Mutating a minibinder against apolipoprotein D

The binder covers a surface of strands and loops on apolipoprotein D from scallops (Pectinidae), where aromatic and aliphatic side chains lie among polar ones. It is a 63-residue minibinder made of two helices joined by a loop. Nothing here comes from a binding experiment: every structure and every effect is a prediction.

Target sequence: MLGQGLILAVVVAFTSAQTFSFGHCPTSTTQQSFDLNRYIGDWYELYKFRASFETGEKCIVANYTLTPANHIKVKNTGIDPKTGNYSIAYGDAFQGDLNSPAKLKIRFAANTPYGNYWVLKTDYTSYTLIYSCTDILGLSHLEFAWILSRQRSLPQAKIDELFKVFESFHIDTNHFLKSDQTNCGTK

Starting binder: DIEEIKKELRKYIAKLRYMIKEYKKNSKDPKNYPGFGGYMHAEMIEQLEVLLKILEEVLKKLE

Each mutant is made from, and compared with, the best design so far, called the template. All mutations are in the binder.

1. Pro30, in the binder's loop, makes no lasting contact with the target. What does Pro30→Val do? Predicted binding is stronger, and the mutant becomes the template. Valine only grazes the target's Phe108 and Ala109, while binder Lys25 gains contact with target Asn111 and binder Met40 shifts from target Gly115 to Phe144. Removing the proline may let the loop settle differently.

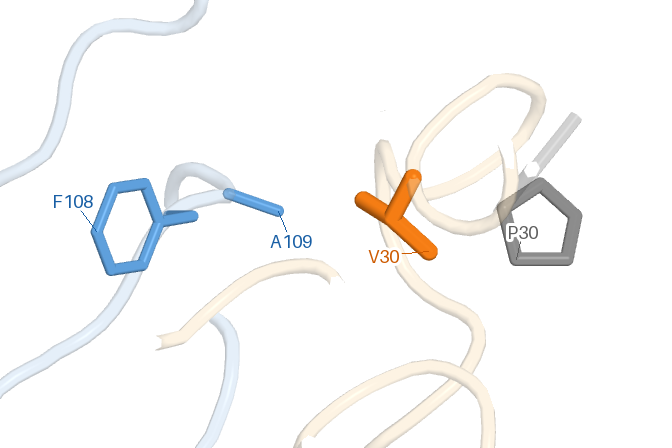
Pro30→Val near the target's Phe108 and Ala109, with the old side chain gray, the new one orange and target residues blue. Each close-up shows one of several predicted models, with close polar atoms joined by dashes; the text goes by what most predictions agree on, which may be fewer bonds.

2. His41, in the second helix, rests against the target's Thr112. How does His41→Arg fare? It ranks far lower, and no reliable binding arrangement emerges. There are no new contacts to read, but a long, charged side chain may fit poorly where the compact ring sat.

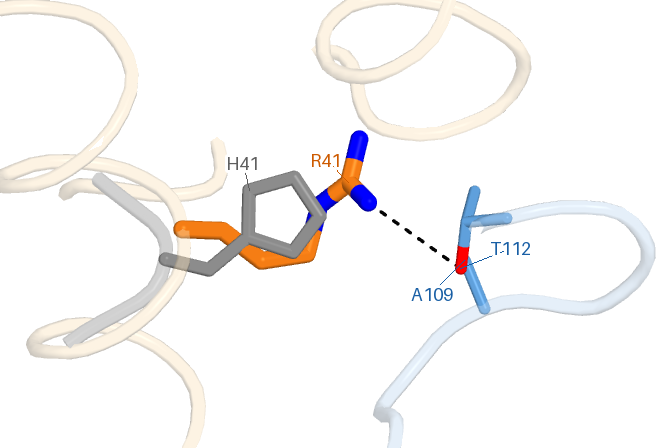
His41→Arg with the target's Ala109 and Thr112.

3. Gly35 brushes the target's Glu45, Ile60 and Asn76, Ala42 touches its Phe53, and Met44 lies against its Thr134 and Leu142. What follows from Gly35→Gln/Ala42→Leu/Met44→Asp? Computed binding goes down sharply, and the binder's placement becomes uncertain. Crowding at the former glycine or a charge beside Leu142 could be responsible, though the mutations cannot be separated.

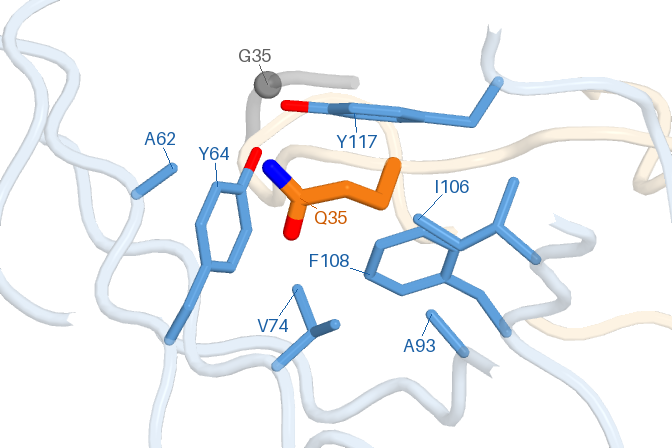
Gly35→Gln, laid onto the template's pose, with target residues including Tyr64, Val74, Ile106 and Phe108.

4. Lys25 touches the target's Asn111. Tyr39 meets its Lys48, Ala51 and Trp146 and hydrogen-bonds to its Phe49 backbone, while Glu43 meets its Ala51 and Phe144 and hydrogen-bonds to its Ser52. What is the effect of Lys25→Asn/Tyr39→Trp/Glu43→Tyr? Predicted affinity is much lower, with no dependable model of the complex. Larger rings a helical turn apart may overfill the site, and replacing the glutamate probably costs its hydrogen bonds.

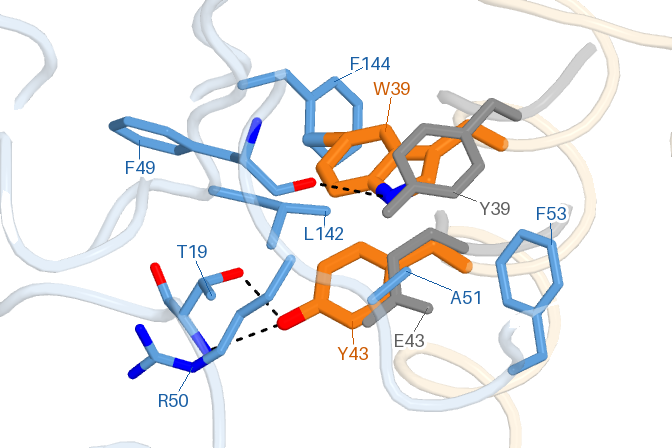
Glu43→Tyr and Tyr39→Trp with target residues including Phe49, Ala51, Phe53 and Phe144.

5. Glu22 lies against the target's Pro113, Lys31 skims its Phe53 and Thr55, and Gln47 contacts its Phe20 and Leu142. Where does Glu22→His/Lys31→Tyr/Gln47→Met rank? It ranks far below the template. His22 only brushes the target's Asn111 and Thr112, Tyr31 settles against Phe53, and Met47 keeps the glutamine's partners. Binder Tyr12 loses target Leu139, but these modest shifts do not explain so large a drop.

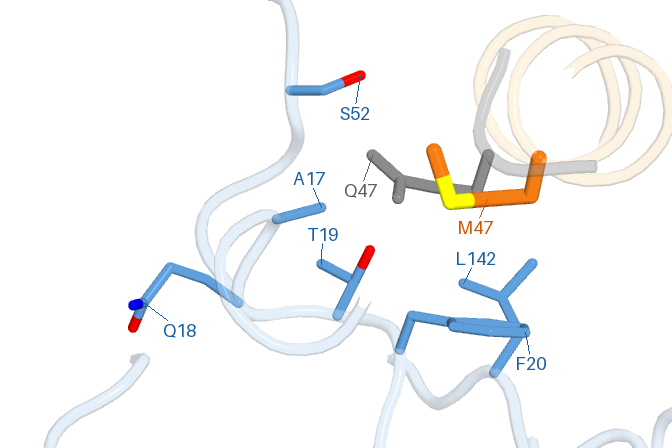
Gln47→Met with target residues including Phe20, Ser52 and Leu142.

6. Pro34, in the loop, lies across the target's Asn76, Thr77, Ser87, Ile88 and Ala89, and its backbone hydrogen-bonds to Asn76. What happens with Pro34→Leu? Predicted binding is weaker. Leucine keeps the hydrogen bond and trades Ala89 for the target's Glu57 and Ile60, while binder Tyr33 loses target Ala89 and Phe108. The proline ring may help hold this stretch of loop in position.

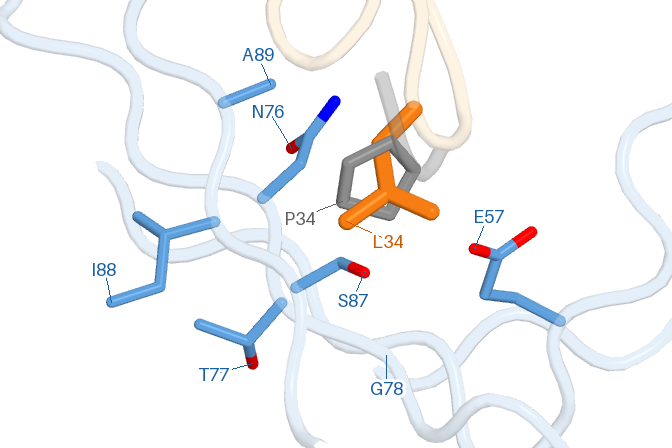
Pro34→Leu with target residues including Glu57, Asn76, Ser87 and Ala89.

7. Asn26, at the end of the first helix, hydrogen-bonds to the backbone of the target's Ala110. Does Asn26→Tyr change anything? Predicted affinity is about the same, and the template stays. The ring lies against the target's Asn111 and Thr112, which may offset the lost hydrogen bond and the contacts given up by binder Glu22 and Lys25.

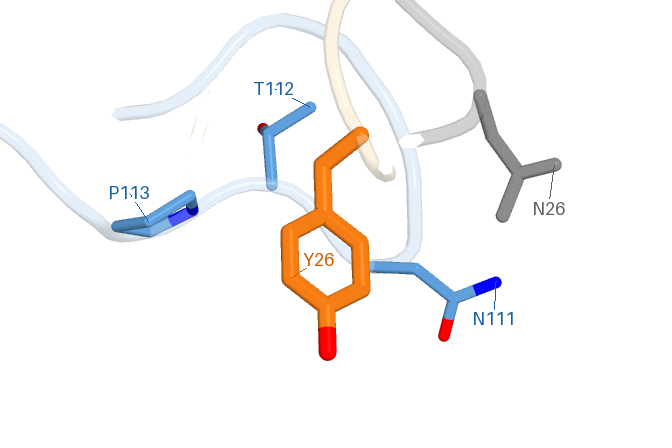
Asn26→Tyr, with the old binder laid onto the new pose, beside the target's Asn111, Thr112 and Pro113.

8. The template still has His41 against the target's Thr112. What does His41→Val bring? Computed binding goes down. Valine makes no persistent contact with the target, and binder Glu22 and Lys25 lose target Pro113 and Asn111. Taken with the arginine result, this suggests that histidine's size and shape suit the spot.

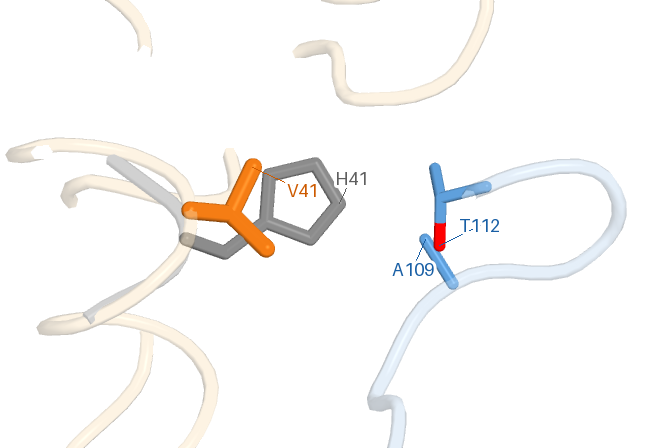
His41→Val with the target's Ala109 and Thr112.

9. Tyr39 contacts the target's Lys48, Ala51 and Trp146 and hydrogen-bonds to its Phe49 backbone. How does Tyr39→Leu compare? It ranks higher and becomes the template. Leucine gives up the hydrogen bond and sits against the target's Ala51 and Phe53, and binder Glu46 now reaches Phe53 too. A smaller nonpolar side chain may let the helix fit more snugly against that ring.

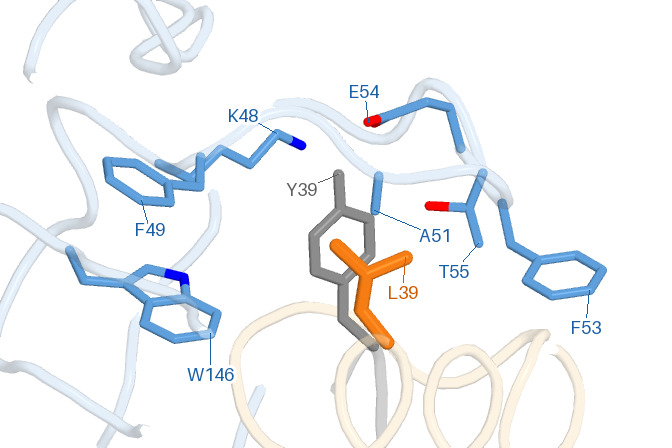
Tyr39→Leu with target residues including Phe49, Ala51, Phe53 and Trp146.

10. Phe36 nestles among the target's Ile106, Tyr117, Ile130 and Trp146. Ala42 touches its Phe53, and Met44 its Thr134, Ile136 and Leu142. What comes of Phe36→Ala/Ala42→Ser/Met44→Gln? Predicted binding is much weaker. Ala36 keeps a backbone hydrogen bond to the target's Asn76 but reaches only Trp146 in the pocket, Ser42 just skims Phe53, and Gln44 retains only Leu142. Lost hydrophobic packing is the likely cause, although each mutation's share is unknown.

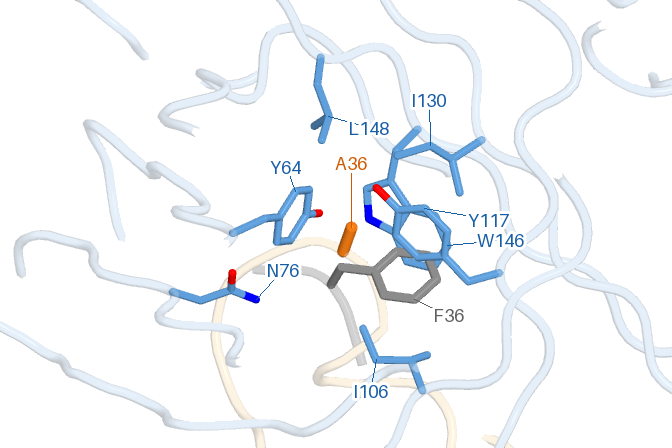
Phe36→Ala with target residues including Ile106, Tyr117, Ile130 and Trp146.

11. Pro34 still spans the target's Asn76, Thr77 and Ser87 to Ala89. What is the result of Pro34→Val? Predicted affinity is lower. Valine touches the same residues but lacks the backbone hydrogen bond to Asn76, and binder Phe36 loses target Ile130. As with leucine, a small change in how the loop sits may disturb nearby residues.

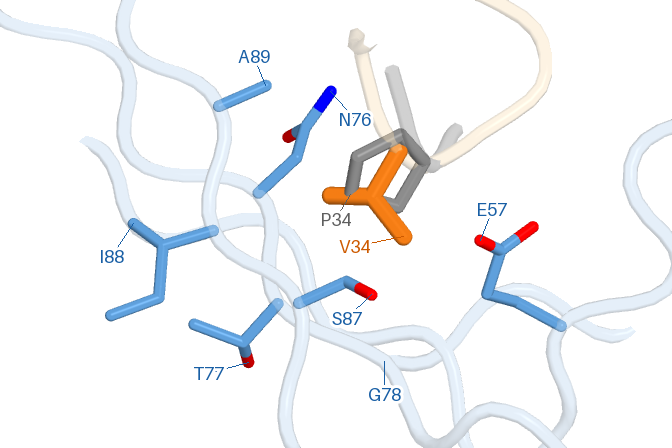
Pro34→Val with target residues including Asn76, Thr77, Ile88 and Ala89.

12. Asn26 hydrogen-bonds to the target's Ala110 backbone, Asn32 grazes its Thr55 and Glu57, and Leu55 grazes its Ile7 and Val11. How does Asn26→Ser/Asn32→Ile/Leu55→Val perform? The mutant ranks lower. Ser26 touches the target's Thr112, while Ile32 and Val55 make only glancing contact with its Phe53 and Leu139, respectively. The hydrogen bond is gone, but Tyr26 lost it without penalty, so the cause is unclear.

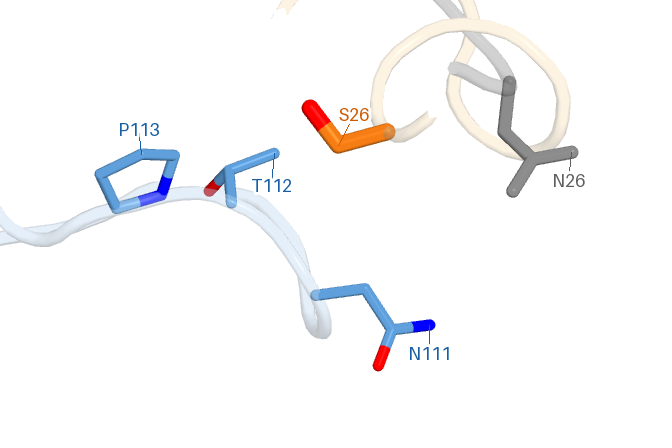
Asn26→Ser, with the old binder laid onto the new pose, beside the target's Asn111, Thr112 and Pro113.

13. Pro34 lies on the target's strands, its backbone hydrogen-bonded to Asn76. Which way does Pro34→His move the prediction? Computed binding goes down. Histidine hydrogen-bonds to the target's Glu57 and gives up all of the proline's contacts. The new polar link apparently does not make up for leaving the strands.

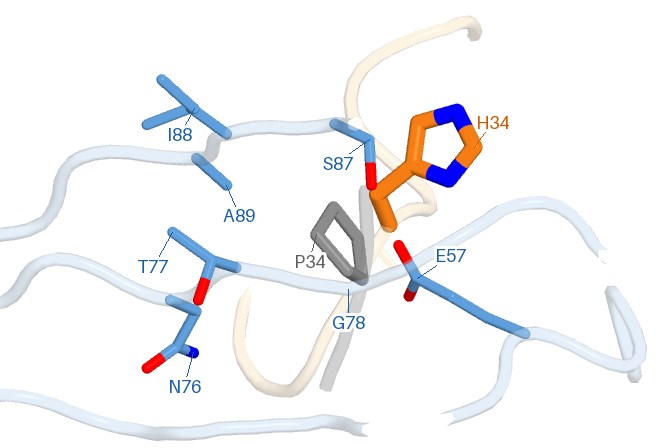
Pro34→His with target residues including Glu57, Asn76 and Ser87.

14. Pro34 covers the target's Asn76 and nearby strand residues, Ala42 touches its Phe53, and Gln47 meets its Phe20 and Leu142. What does Pro34→Ile/Ala42→Lys/Gln47→His do? Predicted binding is stronger, and this mutant becomes the template. Ile34 keeps the backbone hydrogen bond and the proline's partners except Ala89, and Lys42 stays against Phe53. His47 keeps the glutamine's partners, adds the target's Ile136 and hydrogen-bonds to its Ser140. That closer fit is a plausible source of the gain, but no mutation was tested alone, and isoleucine may be merely tolerated.

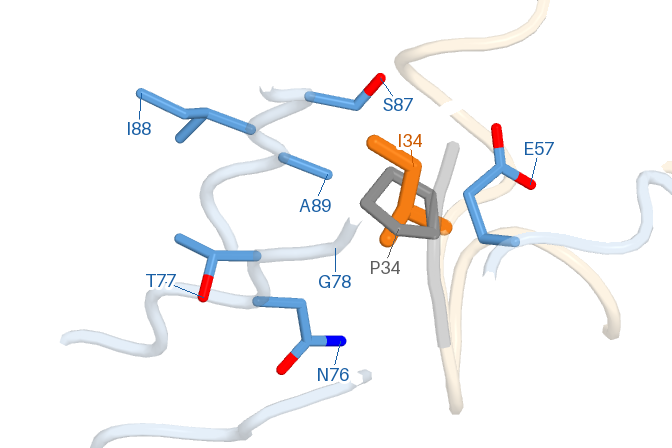
Pro34→Ile with target residues including Asn76, Thr77, Ser87 and Ile88.

15. Leu16 rests on the target's Leu137, Ile34 on its Asn76, Thr77, Ser87 and Ile88, and Lys42 on its Phe53. How does Leu16→Arg/Ile34→Glu/Lys42→Glu turn out? Predicted affinity is far lower, and the binder cannot be placed reliably. Charged groups replace nonpolar ones at positions 16 and 34, and the new glutamates may be repelled by the target's Glu54 and Glu57. Any of these could contribute.

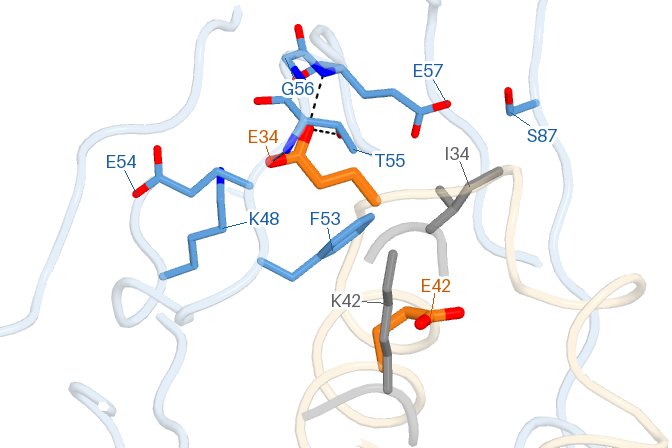
Ile34→Glu and Lys42→Glu with target residues including Phe53, Glu54, Glu57 and Ser87.

The best design overall is mutant 14, which carries Pro30→Val/Pro34→Ile/Tyr39→Leu/Ala42→Lys/Gln47→His. It ranks far higher than the starting binder, and its interface is predicted with confidence.

Final binder: DIEEIKKELRKYIAKLRYMIKEYKKNSKDVKNYIGFGGLMHKEMIEHLEVLLKILEEVLKKLE

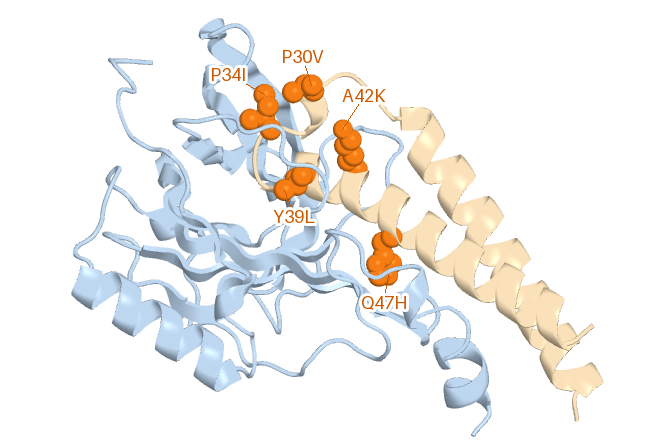
The final complex, with the target pale blue, the binder pale orange and the side chains that differ from the start as orange spheres.

For this target, the predictions favor a largely hydrophobic interface carried by the binder's second helix and the loop before it. Phe36 fills the pocket around the target's Ile106, Tyr117, Ile130 and Trp146, Met40 meets its Phe144 and Trp146, and Met44 covers its Ile136 and Leu142. Glu43 adds hydrogen bonds to the target's backbone at Ser52 and Phe53. Large nonpolar side chains at 36 and 44 and glutamate at 43 look worth keeping, although they were only replaced in combinations. Binder Tyr12, Leu16 and Met19 gather around target Leu137, and binder Val50, Leu51 and Ile54 around target Phe20.

Single mutations favor valine over proline at binder position 30, leucine over tyrosine at 39, and histidine at 41, while 26 accepts asparagine or tyrosine. Position 34 appears to need a side chain that keeps the loop seated by the target's Asn76: proline, or isoleucine when accompanied by Lys42 and His47. The predictions argue against leucine, valine or histidine at 34 and against arginine or valine at 41. More tentatively, they discourage emptying the Phe36 pocket, adding bulk at 35, 39 and 43, and putting charges at 16, 34 or 44.